The target is ribosome maturation factor RimP, from unclassified Candidatus Omnitrophota.

Target sequence: MFEELTHKIHDLIMSSLEPMSSELIELNIKQRAKTFVVGLLVDRPQGGITIDECSAINKHIVRELERMRLLGENFEVDVASPGVDRPLKTCRDFERVRGRCVRFHLRGPLDHKLEYAGIIREVKDTAVVIDARGQMMELNFDNIHKAVQVL

Starting binder: MYTIVASEDRKAIYLQDEEGNPAAVVEIRPDGGIYQIARTRRVNRPLTPAEYFRNNPIPVSPETERELIRAALALRRELREKGLVEPY

Folding the sequences together gives this model.
């Protein structure tokens, strides 16, 4: 029952975000007493979603939840943007920061170094290509321990 | 005119108008991230004034948004020094 409801809410959210040119990064649904709390982490495909854009998404999601009567009359919706320095984890995360400088901490050394900083030039299915001080390098996702946008 | 106010537990930064109505919330979460939050509550009773204004925030200019983020970064530095959030 809760699992089926979660799928319905996820589908509603995905269909709502597409026309608003926004992407779902994380979804968390909790029930606290008799109130559902729906938390979304969202961003633009190119990053940089604003507070006002989060508010617009929030209003749309609430209207759809009410229209579909999925959560009854007691619920809360949080729409959040990630911070610019949130650790990058997924292929989509790296796509959102193309052309920007990212610092990488590797699981195993590449050319005798565990840390690199470079501009994201290309994002592949299994790796990211960076420009590290004029040298193009390919970093496999499996070897990336942590990545954070610089500044 | 808006004011920027840290929450009592110092985990959030609010932007409030002259009457104290919220326009925006920026949270510092335990993972050390800074999140811009739009929050709406629905209940099967009349909304309190606070719930009403939270559901109907005022628009936030890009300059004001940058001020909120700067305040949040300063607050995160404080929390990090106290060991209350993860380092980046």
């Amino acid at each position: 029952m809760f699992e089926e409801l979660t799928h319905k809410i996820h589908d509603l959210i995905m269909s709502s975000l597409e026309p608003m040119s926004s992407e779902l990064i994380e979804l968390n649904i909790k029930q606290r007493a008799k109130t559902f709390v729906v938390g979304l982490l969202v961003d633009r495909p190119q990053g940089g979603i604003t507070i006002d854009e989060c508010s617009a998404i929030n209003k749309h999601i609430v209207r759809e939840l009410e229209r579909m009567r999925l959560l009854g009359e007691n619920f809360e919706v949080d729409v959040a943007s990630p911070g610019v320095d949130r650790p990058l984890k997924t292929c989509r995360d790296f796509e959102r920061v193309r052309g920007r400088c990212v610092r990488f901490h590797l699981r195993g050394p590449l050319d005798h170094k565990l840390e690199y900083a470079g501009i994201i030039r290309e994002v592949k299915d299994t790796a990211v290509v960076i420009d590290a001080r004029g040298q193009m390098m390919e970093l496999n996702f499996d070897n990336i321990h942590k990545a954070v946008q610089v500044l | 005119m808006y004011t920027i106010v840290a929450s009592e537990d110092r985990k959030a930064i609010y932007l409030q108008d002259e009457e104290g109505n919220p326009a925006a919330v920026v949270e510092i979460r335990p993972d050390g991230g800074i999140y811009q939050i739009a929050r709406t509550r629905r209940v099967n009773r009349p909304l309190t004034p606070a719930e009403y204004f939270r559901n109907n925030p005022i628009p936030v200019s890009p300059e004001t948004e940058r001020e909120l983020i700067r305040a949040a970064l300063a607050l995160r530095r404080e929390l990090r020094e106290k060991g209350l959030v993860e380092p980046y």

However plausible they seem, all the structures and binding effects here are computed predictions, not measurements.

## Positions 39 and 40

Do R to Y at position 39 and T to A at position 40 make a better binder? No, a worse one is predicted, with no reliable docking.

In the starting design, both sit on the binder's fourth strand, which pairs with a target strand. R39 forms salt bridges with target E76 and D78, while T40 hydrogen-bonds to target N58 and rests against V62. Tyrosine lacks the charge and alanine the hydroxyl, so either could be responsible. The starting design remains the incumbent, the best so far.

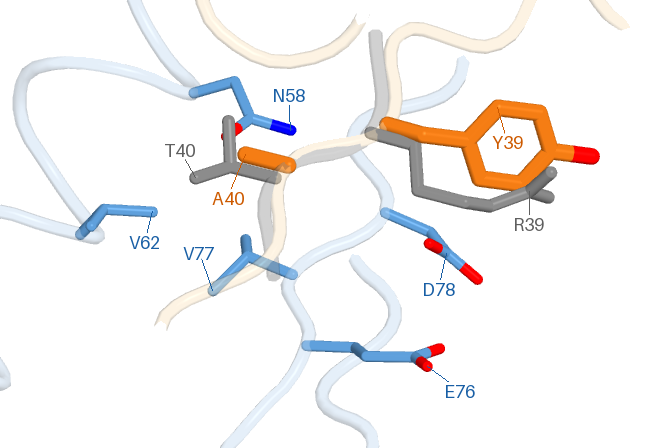
R to Y at 39 and T to A at 40 near target N58, V62, E76 and D78, with old side chains gray, new ones orange and target residues blue. Here and below, any dashes link polar atoms that lie close in one sampled model; the text follows the consensus of the predictions, so the two can differ.

## Position 13

What does I to V at position 13 do to binding? Nothing notable; predicted binding holds steady.

Neither side chain keeps contact with the target from this spot on the binder's second strand, and valine preserves the branched, hydrophobic shape that suits strands. Elsewhere, binder Y35 gains a hydrogen bond to target R86 and binder Y88 meets target V148, to no evident benefit. The incumbent stays.

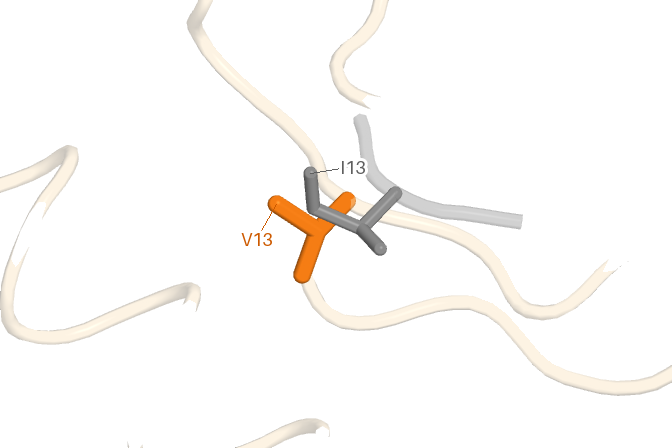
I to V at 13, with no target residue near enough to draw.

## Position 41

What's the likely effect of R to A at position 41? Likely no real change in binding.

On the binder's pairing strand, arginine and alanine alike only graze target F75 and E76, so the long side chain seems dispensable here. Binder R39 loses its salt bridge to target E76 but keeps the one to D78, which may suffice. R41 is retained.

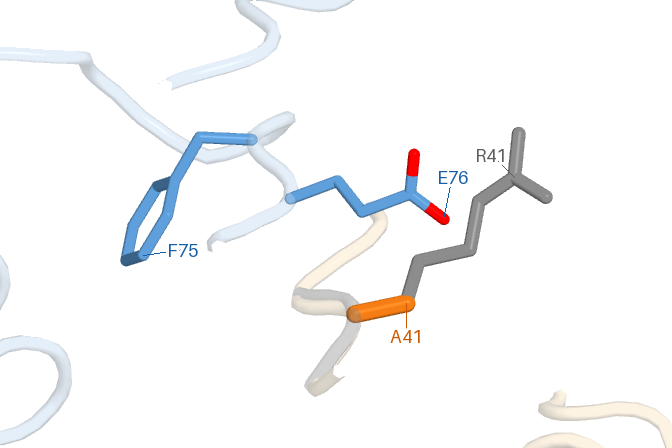
R to A at 41 beside target F75 and E76.

## Positions 39 and 88

Do R to L at position 39 and Y to F at position 88 improve the binder? No, it is predicted to be far worse, and it has no dependable placement on the target.

Leucine cannot pair with the acidic target residues E76 and D78. At the binder's tail, Y88 lies against target D85, R86 and P87 and hydrogen-bonds to the D85 backbone, using a hydroxyl that phenylalanine lacks. These losses cannot be separated, and both replacements are dropped.

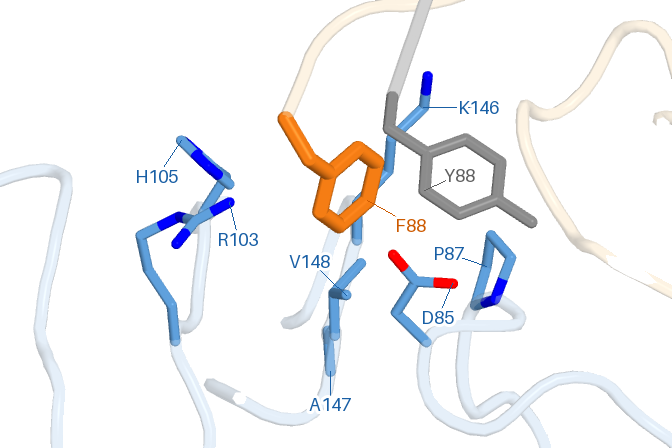
Y to F at 88 among target D85, P87, K146 and V148.

## Position 43

What does V to I at position 43 do to binding? It is predicted to weaken binding sharply, leaving no trustworthy model of the complex.

Binder V43, in the loop just past the pairing strand, only brushes target E73 and N74. Such light contact does not explain the result. An extra methyl group might crowd the loop, but that is a guess. Valine stays.

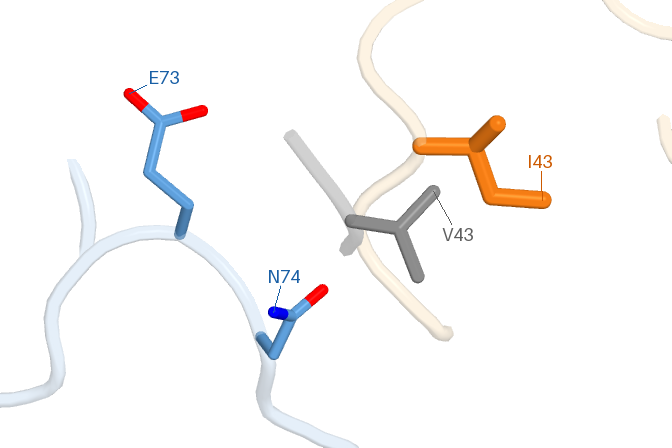
V to I at 43 near target E73 and N74.

## Positions 35 and 54

What's the likely effect of Y to F at position 35 with R to M at position 54? Likely a gain in binding.

Binder Y35, on the pairing strand, lies against target L41 and P82. F35 keeps only the L41 contact, and binder I37 loses touch with target A80. Position 54, in the binder's first helix, has no lasting target contact before or after. A ring without a hydroxyl may suit hydrophobic L41, but the contacts do not account for the gain, and neither replacement can take sole credit. This candidate becomes the incumbent, carrying both forward.

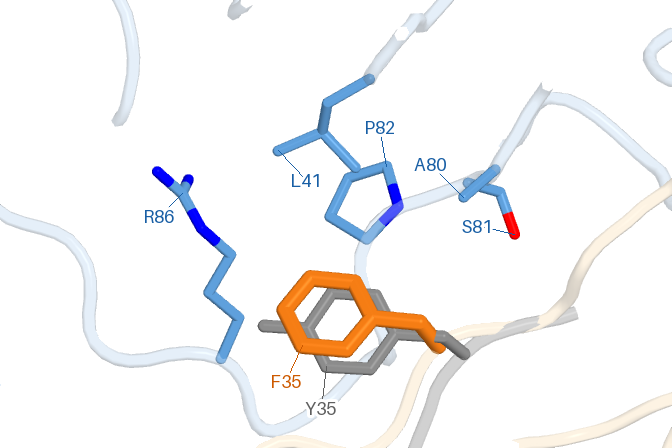
Y to F at 35 near target L41, A80, P82 and R86.

## Positions 65 and 88

Do E to F at position 65 and Y to N at position 88 make a better binder? No, the prediction is a worse one.

From the binder's second helix, E65 nestles against target T50 and I51 and hydrogen-bonds to the I51 backbone. Phenylalanine cannot make that bond and holds no steady contact, and binder V60 loses its backbone bond to target D52. In the incumbent, Y88 touches target D85 and bonds through its backbone to K146; N88 only hydrogen-bonds to K146. Binder Q36 gains contact with target S81, but the candidate is set aside.

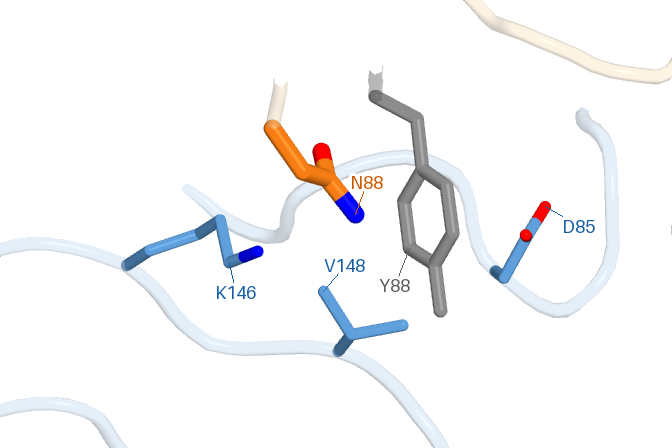
Y to N at 88 with target D85, K146 and V148.

## Position 60

What does V to N at position 60 do to binding? It weakens predicted binding.

This binder loop residue hydrogen-bonds to target D52 through its backbone, before and after, so the contacts leave the loss unexplained. Target I51 is nearby, and a hydrophobic valine may be a better neighbour for it than a polar amide. V60 is kept.

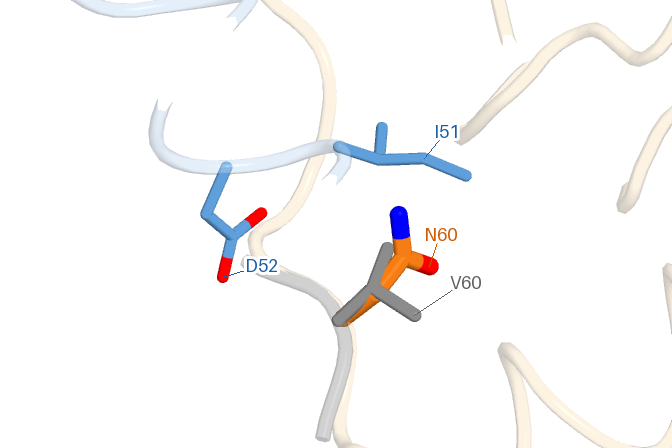
V to N at 60 beside target I51 and D52.

## Position 68

What's the likely effect of L to D at position 68? Likely a large loss in binding, with no credible docked arrangement.

Binder L68, in the second helix, just reaches target I51. Aspartate is a poor helix former and is costly to bury, so it may disturb the binder's fold or the hydrophobic surroundings of I51. The incumbent stands.

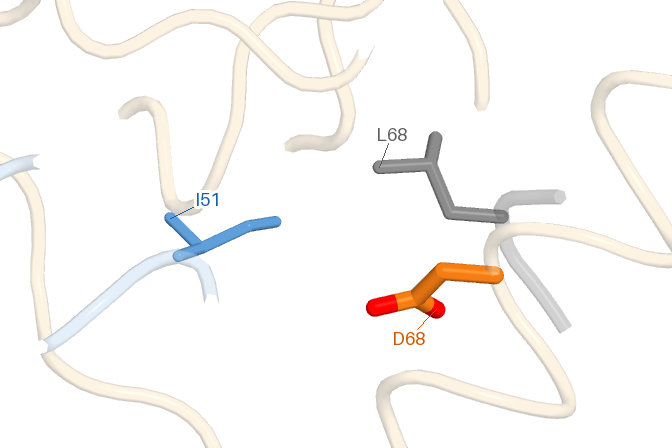
L to D at 68 next to target I51.

## Positions 39 and 40 again

Do R to Q at position 39 and T to V at position 40 improve the binder? No, it is computed to be far worse, and its position on the target is uncertain.

Glutamine is polar but neutral, so it cannot reproduce the salt bridges to target E76 and D78. Valine has threonine's shape without the hydroxyl that bonds to target N58. Every candidate so far that removes binder R39 has fared badly, though always with a second replacement. Neither change is kept.

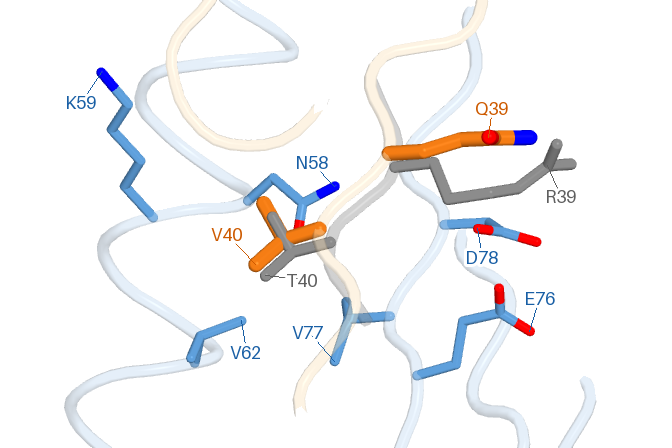
R to Q at 39 and T to V at 40 near target N58, V62, E76 and D78.

## Position 88

What does Y to E at position 88 do to binding? Nothing notable, according to the prediction.

The binder's tail gives up its contact with target D85 and its backbone bond to K146, which E88 merely skims. Binder E65 also loses its hydrogen bond to target I51. The tail therefore seems to contribute little, which shifts suspicion to positions 39 and 65 in the earlier pairs involving position 88. The incumbent keeps Y88.

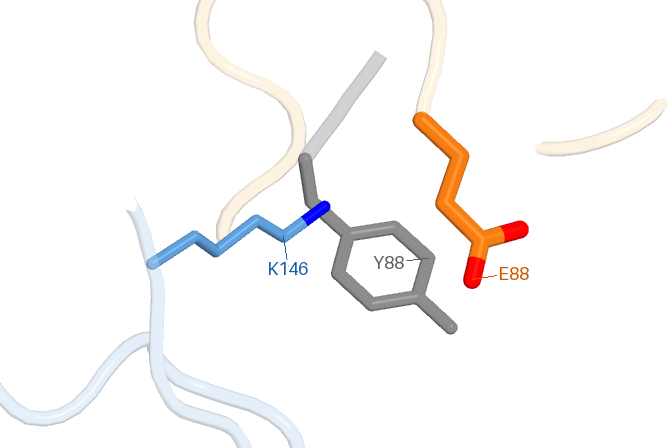
Y to E at 88 near target K146, with the old binder laid onto the new pose.

## Position 38

What's the likely effect of A to E at position 38? Likely a loss in binding.

Binder A38 faces C54 and S55 on a target helix, while its backbone bonds to target N58 and V79. E38 keeps all of these, so no missing contact explains the loss. A long, charged side chain probably fits poorly where strand meets helix. Alanine stays.

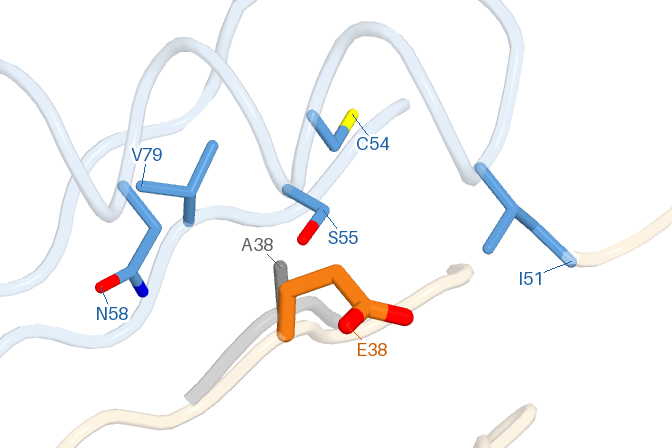
A to E at 38 among target C54, S55, N58 and V79.

## Positions 58 and 65

Do I to R at position 58 and E to F at position 65 make a better binder? No, a far worse one is expected.

Binder I58, in a loop, lightly touches target D52. Arginine could in principle pair with that acid, but it makes no stable contact. F65 again loses hold of target T50 and I51. Hydrogen bonds from binder Q36 to target S81 and binder V60 to target D52 also go, and a new salt bridge from binder R29 to target E26 does not appear to compensate. F65 is a recurring suspect, though never tested alone. Both replacements are discarded.

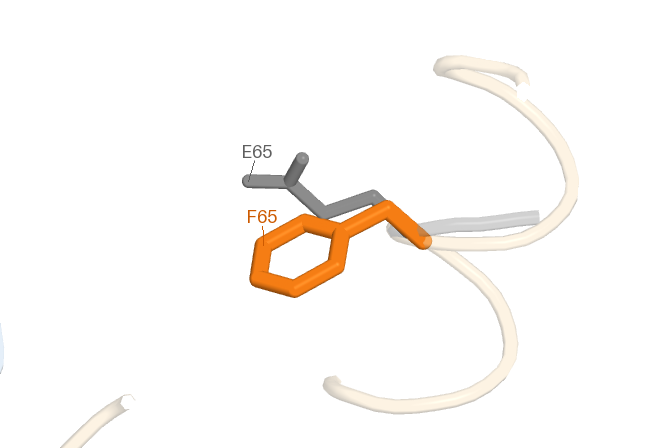
E to F at 65, with the old binder laid onto the new pose and no target residue near enough to draw.

## Positions 38 and 42

What do A to N at position 38 and R to I at position 42 do to binding? They are predicted to weaken it greatly, and no convincing complex emerges.

Asparagine adds bulk facing target C54 and S55, where glutamate was already unfavorable. At the end of the pairing strand, binder R42 lies along target V62 and F75 and forms a salt bridge with E66, which isoleucine cannot do. Either change could be the cause, and the incumbent holds.

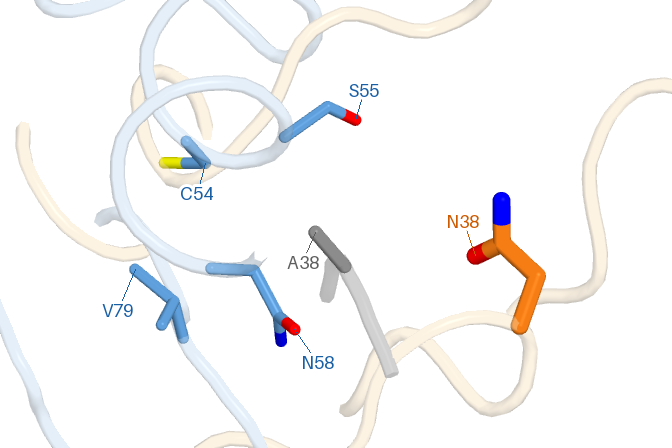
A to N at 38 near target C54, S55, N58 and V79, with the candidate laid onto the earlier design's pose.

## Position 65

What's the likely effect of E to D at position 65? Likely no real change in binding.

The shorter acid still touches target T50 and hydrogen-bonds to the I51 backbone, though it no longer rests against I51. Binder Q36 loses its side-chain bond to target S81. An acidic group seems to suit this spot at either length, unlike a bulky ring. E65 remains.

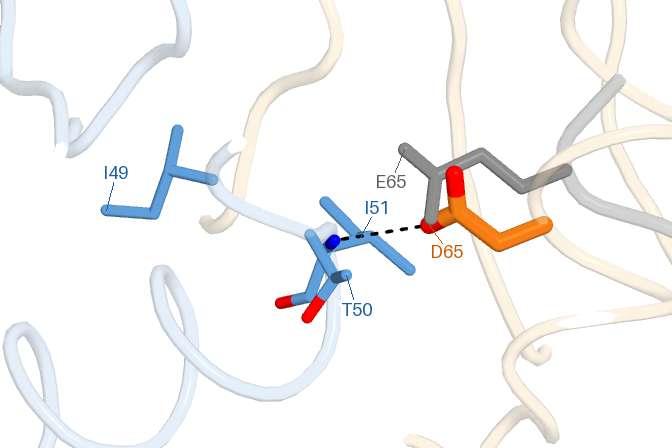
E to D at 65 beside target I49, T50 and I51.

## Positions 37 and 40

Do I to V at position 37 and T to V at position 40 improve the binder? No, it is predicted to be no different.

On the pairing strand, binder V37 touches target D78 as isoleucine did. V40 trades the hydrogen bond to target N58 for simple contact, keeping its fit against V62 and its backbone pairing with V77. The hydroxyl thus looks optional, which points to the loss of R39 as the trouble when V40 came with Q39. The incumbent is unchanged.

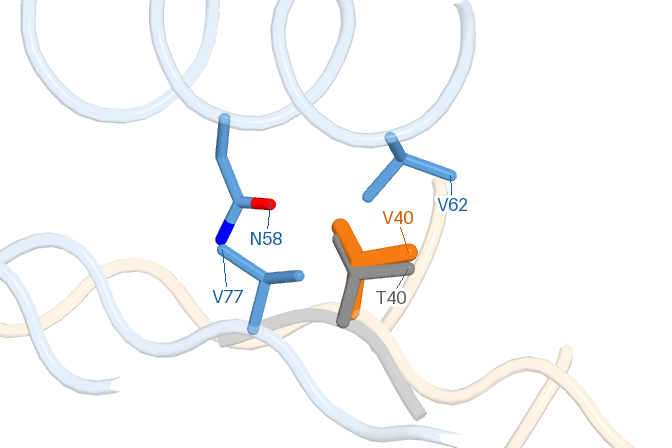
T to V at 40 with target N58, V62 and V77.

## Positions 44 and 73

What do N to D at position 44 and L to K at position 73 do to binding? Little; modelled binding holds steady.

In its loop, binder N44 hydrogen-bonds to target E73 and N74. D44 adds a salt bridge with target K34 and another bond to N74, but sets its negative charge beside E73, so attraction and repulsion may cancel. In the second helix, binder L73 grazes target D85, and K73 grazes V84 instead. Binder I34 gains contact with target V84, while binder E65 loses its bond to I51. Neither replacement is adopted.

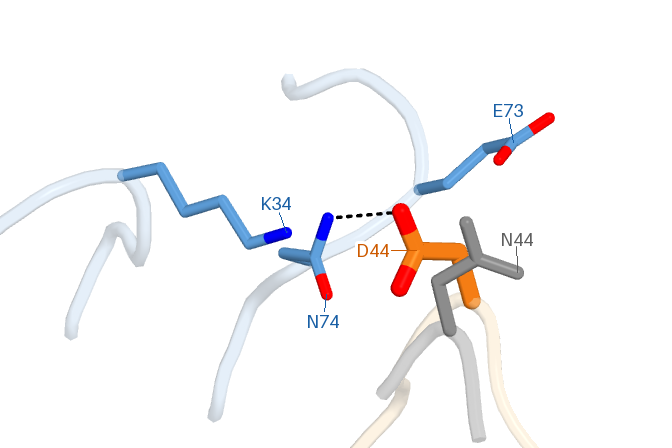
N to D at 44 among target K34, E73 and N74.

## Position 36

What's the likely effect of Q to K at position 36? Likely a large gain in binding.

Binder Q36, on the pairing strand, touches target I51 and bonds to S81 through backbone and side chain. K36 keeps the I51 contact and backbone pairing, settles against S81, and reaches out to hydrogen-bond with the backbone of target I49. Lysine's long hydrocarbon stem and terminal amine seem well matched to this site.

Nearby, binder I34 now touches target V84 and pairs with its backbone, and binder F35 meets target G83, although binder R39 no longer lies against E76. This candidate becomes the incumbent.

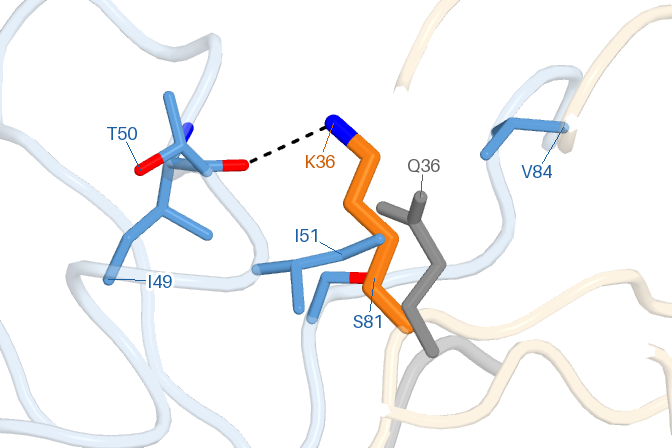
Q to K at 36 among target I49, T50, I51, S81 and V84.

## What this target wants

The best design overall carries Y to F at position 35, Q to K at position 36 and R to M at position 54. It is predicted to bind far better than the start, with a confidently modelled interface.

Final binder: MYTIVASEDRKAIYLQDEEGNPAAVVEIRPDGGIFKIARTRRVNRPLTPAEYFMNNPIPVSPETERELIRAALALRRELREKGLVEPY

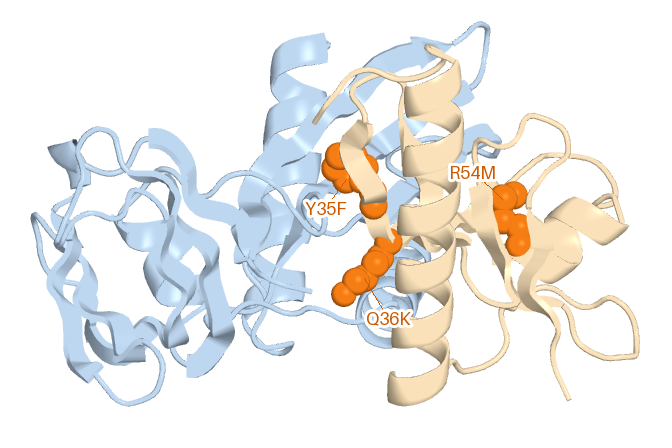
The whole final complex, with the target pale blue, the binder pale orange and the side chains that differ from the start as orange spheres.

The predictions favor a binder whose residues 34 to 42 pair, backbone to backbone, with the target stretch from F75 to V84. Lysine at binder position 36, reaching the target's I49 backbone, is the clearest single gain. Position 38 favors small alanine against the target helix, and position 40 accepts threonine or valine. Arginines at 39 and 42, facing target E76, D78 and E66, look worth keeping, as does the pair F35 and M54, though none of these four was tested alone.

Around target I51, the predictions favor hydrophobic residues at binder positions 60 and 68 and an acid at 65. Positions 13, 41 and 88 tolerate some change. They disfavor removing the positive charge at 39, adding bulk or charge at 38, isoleucine at 43, asparagine at 60, phenylalanine at 65 and aspartate at 68.